Mutating an antibody Fv against a lipoyl-binding domain

The target is a lipoyl-binding domain-containing protein from Bacillota: MAKYEVNMPKFGATMEDGEIVEWYKNVGDPVKKGDKLCSIMTEKLTNDLEAMHDGTLTEISTQVGEKANCGDIIGYIED

The starting Fv and first reference, numbered sequentially along each chain: VH: QVQLKQSDAELVKPGASVKISCKASGYTFTSYAIHWVKQKPEQGLDWIGYINPSSGDTKYNEKFKDKVTLTADKSSSTASMHLNSLTSEDSAVYFCKRFSAYHHYWGQGTTLTVSS VL: DILMTQSHKFMSTSVGDRVSITCKASQDIKNYLAWYQQKPGRSPKVLIYSASNRATGVPDRFTGSGSGTDFTLTISNVQSEDLTDYFCQQSNSLPFTFGVGTKLELK

In silico complex, binder last:
Amino acid sequence: MAKYEVNMPKFGATMEDGEIVEWYKNVGDPVKKGDKLCSIMTEKLTNDLEAMHDGTLTEISTQVGEKANCGDIIGYIED
Amino acid sequence: QVQLKQSDAELVKPGASVKISCKASGYTFTSYAIHWVKQKPEQGLDWIGYINPSSGDTKYNEKFKDKVTLTADKSSSTASMHLNSLTSEDSAVYFCKRFSAYHHYWGQGTTLTVSS
Amino acid sequence: DILMTQSHKFMSTSVGDRVSITCKASQDIKNYLAWYQQKPGRSPKVLIYSASNRATGVPDRFTGSGSGTDFTLTISNVQSEDLTDYFCQQSNSLPFTFGVGTKLELK
Repeated sequence: MAKYEVNMPKFGATMEDGEIVEWYKNVGDPVKKGDKLCSIMTEKLTNDLEAMHDGTLTEISTQVGEKANCGDIIGYIED
Repeated sequence: QVQLKQSDAELVKPGASVKISCKASGYTFTSYAIHWVKQKPEQGLDWIGYINPSSGDTKYNEKFKDKVTLTADKSSSTASMHLNSLTSEDSAVYFCKRFSAYHHYWGQGTTLTVSS
Repeated sequence: DILMTQSHKFMSTSVGDRVSITCKASQDIKNYLAWYQQKPGRSPKVLIYSASNRATGVPDRFTGSGSGTDFTLTISNVQSEDLTDYFCQQSNSLPFTFGVGTKLELK
């Protein structure tokens, strides 16, 4: 059994943080690698974060409307 | 449209087991968890657990781990909750639901009555 | 487990009034709070998600506010169909937990 961090990505060299606009998946939901997890707004763009692992989304740590710094844990996927 | 259709009300005797079903339609069954909730009058609601219908992975509220077993059948798009060793404390309305930040879909509820 | 407390089980109001229903969490749940309406014999209906976002089709008279531990559902211009049960639910951590509800009654 493995537990994978979902981290706020860095979409560009100048990005410091992002705001969660929408979560497409919720706690308990199946995820497959490549599935869209959430939408993230930055100073320059809004882009989707895709799952990097198959499993179950077991935790959301950063809610819609909140910001997280690049690299921060925003959720967990467990297999 | 998204629907969760639950099985009919049950009247059962203490000590028996029962299976409550929840048939999903209008979306890809294997893309979202099915959660279960118990509601007793005057006592409010208890979250029972969820099942990931793609993998069969489950998570249970500790209160229910020895009472409840959750399953999912992909071929029929049906999640089921098995309750064992029934007592009068299990008499309640049981709901299945799909938790979503933007759309919360509830089944219509299944009334379970445990009576001598 | 996170305890969700609704301090008033019953509240009396009149059609046209403004009423506020409160919910307190026993620890920080950020904005992971939903408000539900439930009519007798029916399944719950979500009104507010993420503490302050109105669900699809919910009238503007329903407003959610608060974060952290203290949350409020405000109903402006109460209508007769609003005289029913309201409860909160946290989804910050498992097990998900619910308030016991507040019944809104005609004064």

All structures and binding outcomes here are computed predictions, not measurements.

Problem: Heavy N52, in CDR-H2, packs against target P30 and hydrogen-bonds to target T56. How does N52V alter the interaction?

Solution: The predicted interaction is greatly diminished, with no reliable binding pose. Valine's side chain cannot hydrogen-bond, so the lost link to T56 is a likely cause.

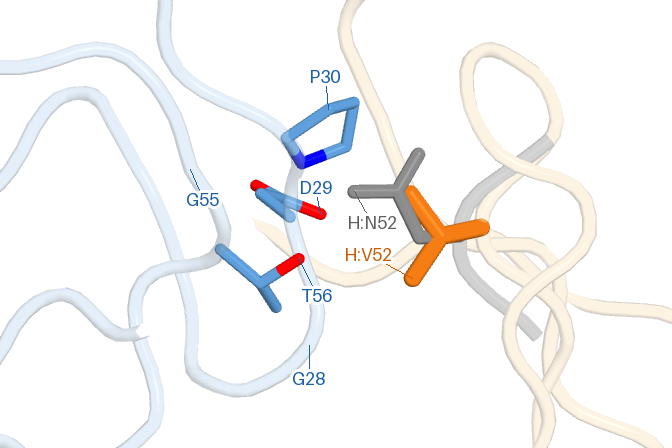
Heavy N52V near target P30 and T56, with the old side chain gray, the new one orange and target residues blue. Dashes in these pictures mark polar contacts in a single prediction; some don't hold up in repeat predictions, and the text doesn't count them.

Problem: Heavy Y50, in CDR-H2, rests against target G28 and T56. Does Y50H strengthen or weaken the complex?

Solution: It is predicted to weaken it sharply, leaving the pose uncertain. Histidine's smaller, more polar ring probably covers this patch poorly.

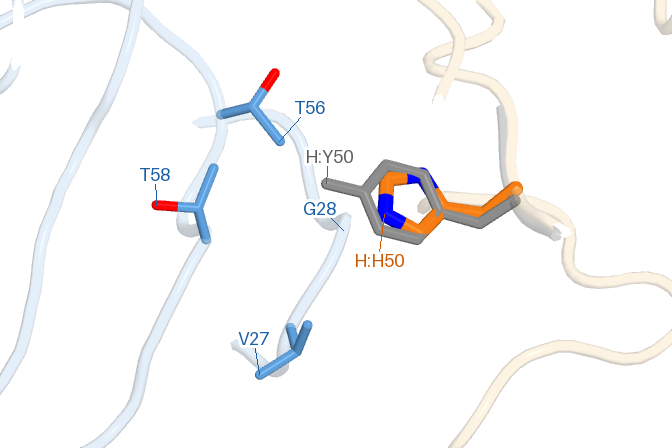
Heavy Y50H, laid onto the reference pose, near target V27, G28 and T56.

Problem: Light I29, in CDR-L1, makes no lasting contact with the target. Does I29L make the binder less effective?

Solution: No, it is predicted to be about equally effective. Leucine also stays off the target, so this swap of similar hydrophobic residues probably changes little.

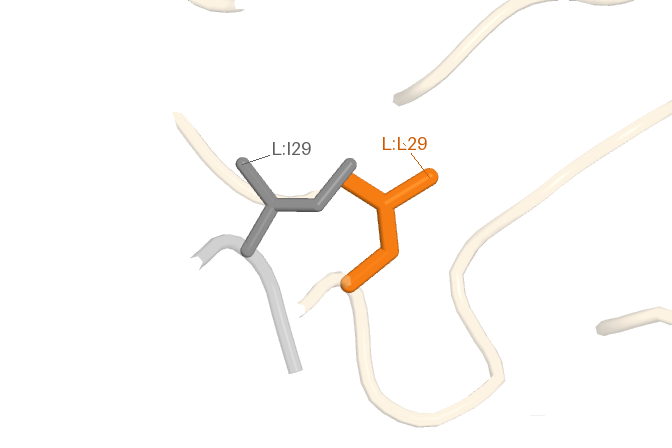
Light I29L, with no target residue close enough to draw.

Problem: In CDR-H1, heavy T30 grazes target P30 and heavy S31 makes a backbone hydrogen bond to target K25. Light K30, in CDR-L1, hydrogen-bonds to the backbone of target S61. How would a mutant with heavy T30V, heavy S31Y and light K30N fare?

Solution: Likely worse than the reference, and no dependable pose emerges. Tyrosine may crowd the interface, or asparagine may fall short of S61, but the mutations cannot be judged separately.

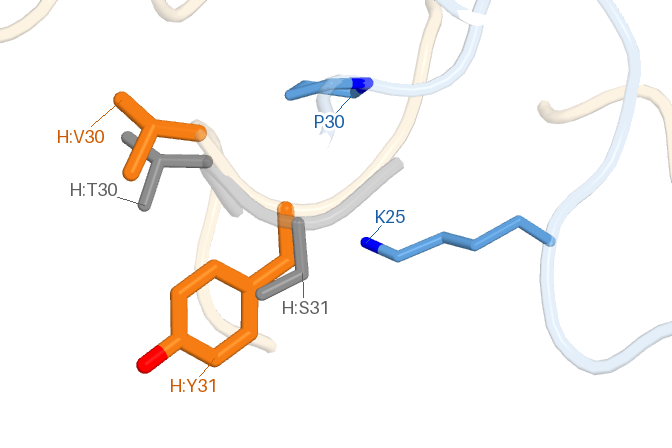
Heavy T30V and S31Y near target K25 and P30.

Problem: Light Y32, in CDR-L1, packs against target Q63. Does Y32F weaken or strengthen binding?

Solution: It strengthens predicted binding, and this mutant becomes the reference. Phenylalanine lies against target I60, S61, T62 and Q63, while light N31 gains packing on target E66. Without a hydroxyl that is costly to bury, the ring may settle closer.

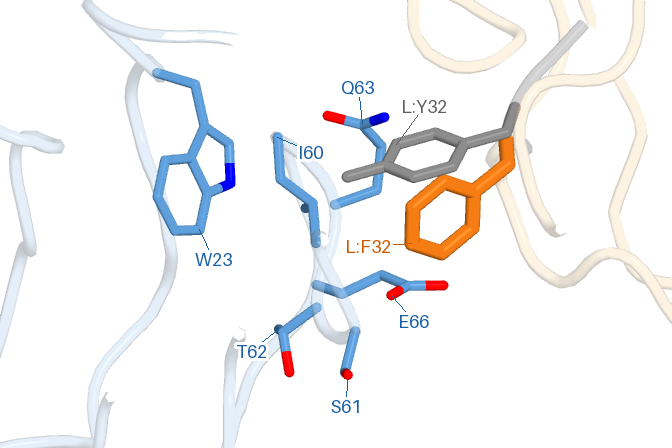
Light Y32F beside target I60, S61, T62 and Q63.

Problem: Heavy N52 contacts target P30 and T56, heavy A101 in CDR-H3 touches target E22, and light F32 covers target I60 through Q63. With heavy N52L, heavy A101H and light F32S together, is binding tighter, looser or the same?

Solution: Much looser in the prediction, with no trustworthy pose. Leucine gives up the hydrogen-bonding amide and serine gives up the ring. Either could be costly, and the histidine's part is unknown.

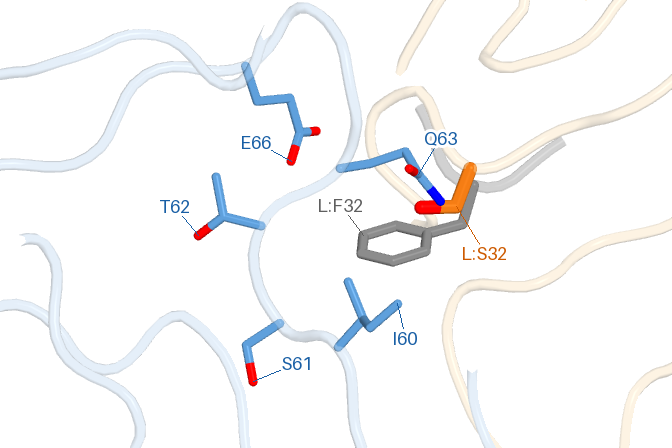
Light F32S, laid onto the reference pose, near target I60 through Q63.

Problem: Heavy A101 sits against target E22. How does A101S alter the interaction?

Solution: The computed interaction is essentially unaltered, so the reference stays. Serine hydrogen-bonds to the backbone of target W23, but that may only repay the cost of taking both partners out of water.

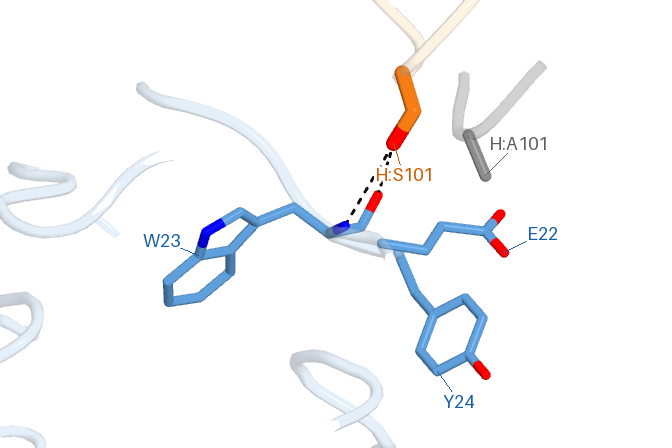
Heavy A101S near target E22, W23 and Y24.

Problem: In the current reference, heavy Y50 packs on target V27 and G28. Does Y50L strengthen or weaken the complex?

Solution: The modelled complex is far weaker and its pose unreliable. Since both histidine and leucine fall short, the site seems to need tyrosine's broad, flat ring, which can lie close over a glycine.

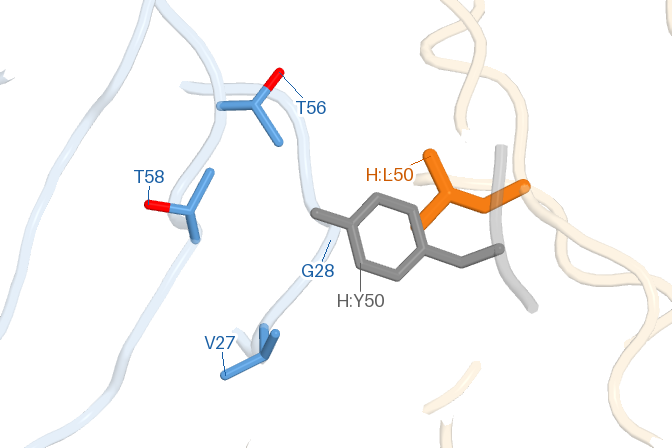
Heavy Y50L near target V27, G28 and T56.

Problem: Heavy Y102, in CDR-H3, only brushes target E22. Does Y102H make the binder less effective?

Solution: No, it is expected to be about as effective, and is not kept. Histidine packs against E22 and hydrogen-bonds to it, but a largely neutral ring may offer the carboxylate little more than water does.

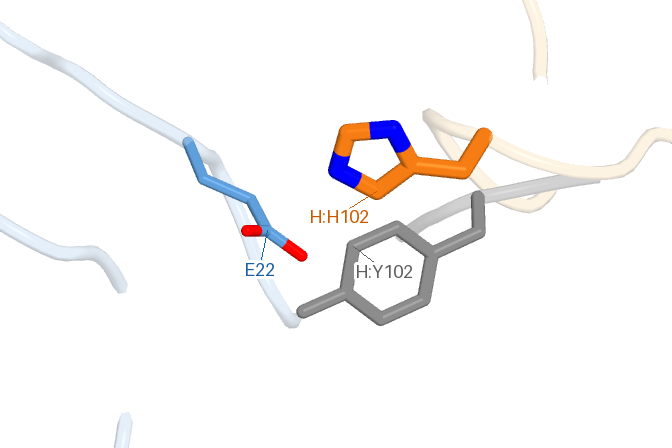
Heavy Y102H beside target E22.

Problem: Heavy N52 still meets target P30 and T56. How would the binder fare with N52S?

Solution: Likely far worse than the reference, with no convincing pose. Serine can hydrogen-bond but is shorter, which suggests that asparagine's reach and shape matter along with its polarity.

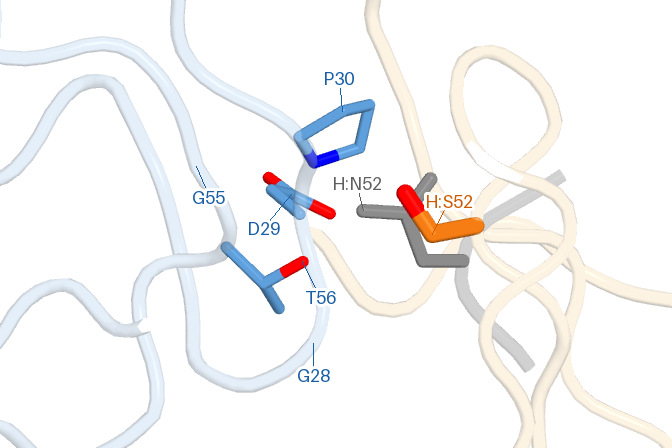
Heavy N52S near target P30 and T56.

Problem: Heavy A101 touches target E22. Light N31, in CDR-L1, packs on target Q63 and E66, with a backbone hydrogen bond to E66. Light Y49, in the framework, skims target V64. Do heavy A101N, light N31D and light Y49V together weaken or strengthen binding?

Solution: Neither: predicted binding is about steady, and none is kept. Heavy N101 still packs on E22, light V49 has no persistent contact, and light D31 puts a negative charge near E66. That should be unfavorable, but the repulsion may be mild or offset by the other mutations.

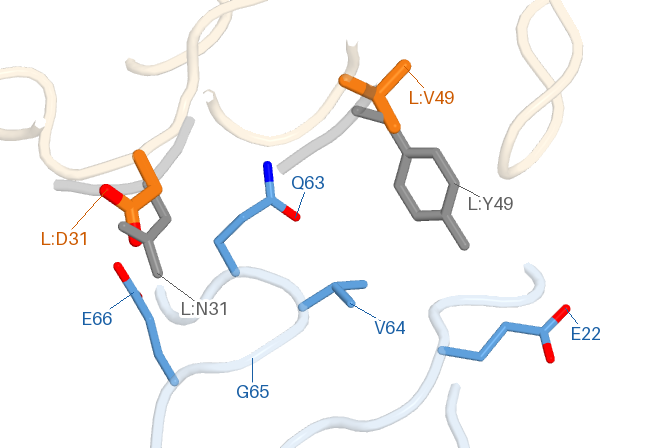
Light N31D and Y49V near target Q63, V64 and E66.

Problem: Heavy A33, in CDR-H1, packs on target G28 and makes a backbone hydrogen bond to target D29. Is binding with A33P tighter, looser or the same?

Solution: Far looser by prediction, and the pose is in doubt. Proline has no backbone NH and restricts the chain's shape, either of which could break the bond to D29.

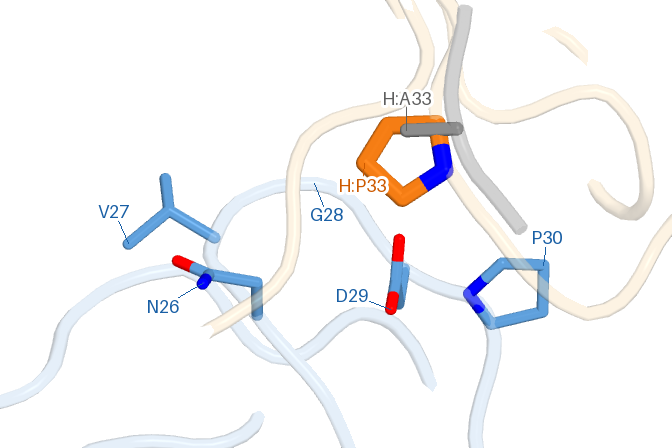
Heavy A33P, laid onto the reference pose, near target G28 and D29.

Problem: Light N31 lies against target Q63 and E66, with a backbone hydrogen bond to E66. How does N31K alter the interaction?

Solution: The predicted interaction is enhanced, making this mutant the reference. Lysine keeps the same contacts, so they do not explain the gain. General attraction to the acidic E66 is plausible, though no salt bridge appears and the aspartate mutant showed no net penalty.

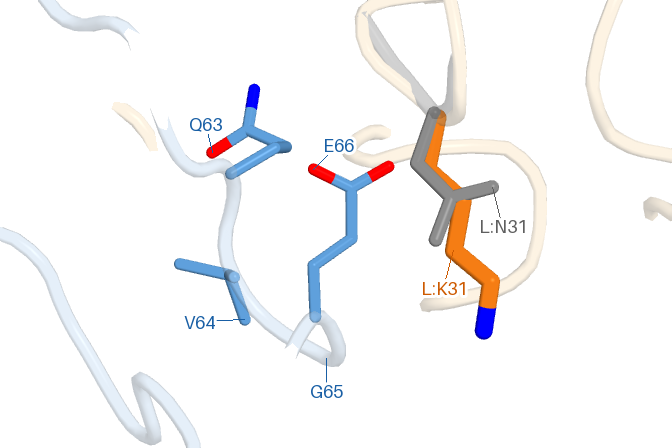
Light N31K near target Q63 and E66.

Problem: Heavy N52 contacts target P30 and T56. Light K30 hydrogen-bonds to the backbone of target S61 and packs on target E66. Light S50, in CDR-L2, touches target Q63 and V64. Do heavy N52H, light K30N and light S50P together strengthen or weaken the complex?

Solution: They are predicted to weaken it greatly, and no pose is well supported. Losing N52 is a suspect, given the single mutants there, but the shorter residue at light 30 or the rigid proline may contribute.

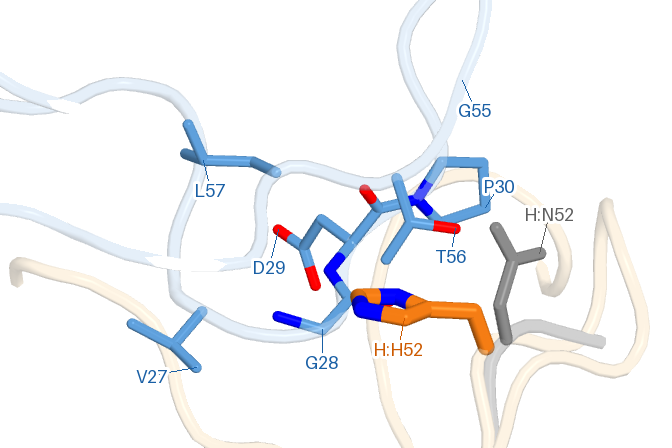
Heavy N52H, laid onto the reference pose, near target P30 and T56.

Problem: Heavy H35, in CDR-H1, hydrogen-bonds to the backbone of target V27. Does H35L make the binder less effective?

Solution: Yes, far less effective in the prediction. Leucine makes no stable target contact. Heavy Y32 also loses its packing on target D29, and heavy D57 its hydrogen bond to target T56. The histidine's bond probably positions the target for these other contacts.

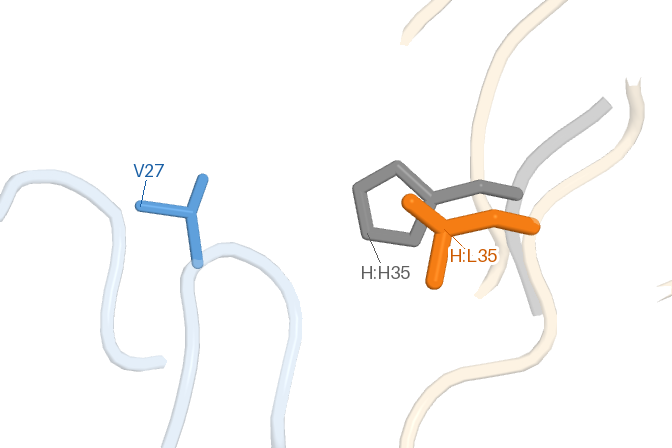
Heavy H35L near target V27.

Problem: Heavy A101 now grazes target W23, heavy Y102 packs on target E22, and light S93, in CDR-L3, has no regular target contact. How would a mutant with heavy A101S, heavy Y102R and light S93K fare?

Solution: Likely better than the reference, which it replaces. Heavy R102 packs on E22 and forms a salt bridge with it, heavy S101 lightly touches target E22, W23 and N26, and light K93 stays clear. The salt bridge is a plausible reason, especially as A101S alone changed little earlier, but no mutant isolates the arginine.

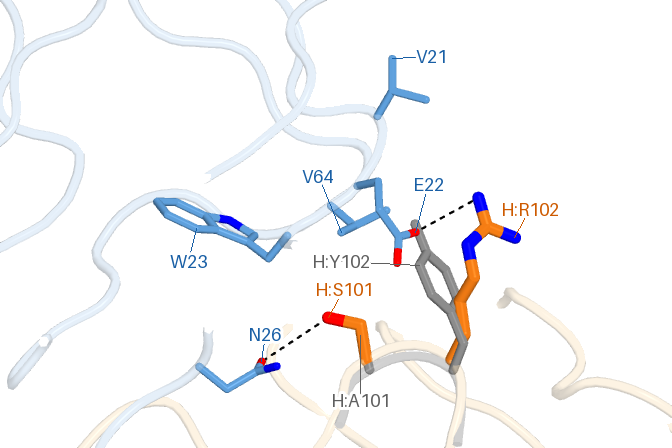
Heavy A101S and Y102R near target E22, W23 and N26.

Problem: Heavy Y32, in CDR-H1, packs against target D29. Does heavy Y32F weaken or strengthen binding?

Solution: It weakens predicted binding, so tyrosine stays. Phenylalanine still packs on D29, leaving the loss unexplained by contacts. The hydroxyl may simply suit the surroundings of a charged aspartate better.

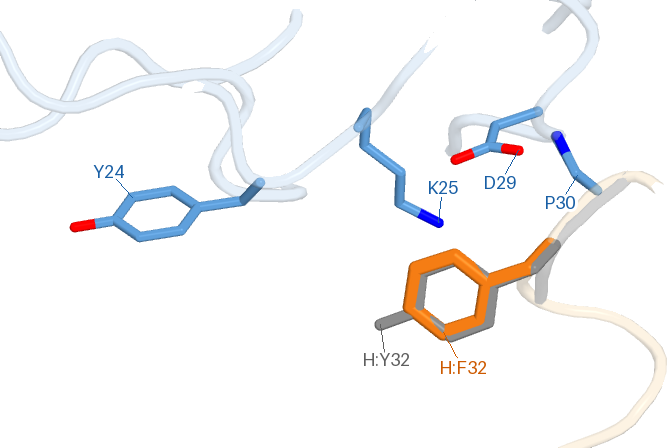
Heavy Y32F near target K25 and D29.

The best design carries light N31K, Y32F and S93K with heavy A101S and Y102R. It is predicted to bind far better than the start, with a confidently modelled interface.

Its sequence is: VH: QVQLKQSDAELVKPGASVKISCKASGYTFTSYAIHWVKQKPEQGLDWIGYINPSSGDTKYNEKFKDKVTLTADKSSSTASMHLNSLTSEDSAVYFCKRFSSRHHYWGQGTTLTVSS VL: DILMTQSHKFMSTSVGDRVSITCKASQDIKKFLAWYQQKPGRSPKVLIYSASNRATGVPDRFTGSGSGTDFTLTISNVQSEDLTDYFCQQSNKLPFTFGVGTKLELK

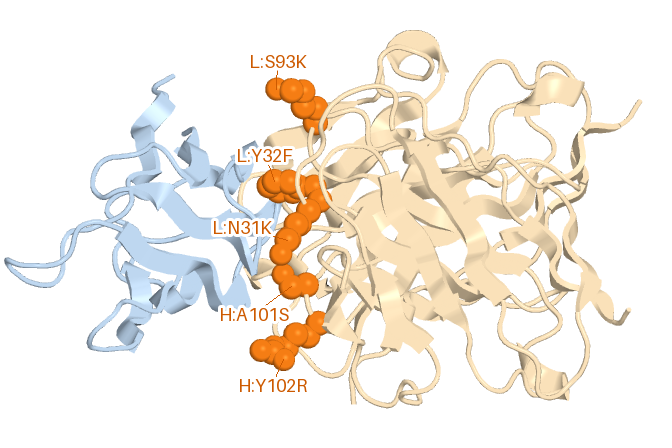
The final complex, with the target pale blue, the binder pale orange and side chains that differ from the start as orange spheres.

Against this target, the predictions favor preserving the heavy chain's fit to target V27 through P30 and T56. That means tyrosine's large ring at heavy 50, asparagine's amide at heavy 52, a hydrogen-bonding histidine at heavy 35, and alanine at heavy 33 with its backbone bond intact. They also favor tyrosine at heavy 32 beside target D29, but phenylalanine at light 32 along target I60 through Q63.

Positive side chains appear to suit the acidic residues: lysine at light 31 near target E66 and, less certainly, arginine at heavy 102 facing target E22. The predictions argue against proline at heavy 33, leucine at heavy 35, smaller side chains at heavy 50 and any of the tested replacements for heavy N52. They give little reward for merely adding a hydrogen bond from heavy 101 or 102.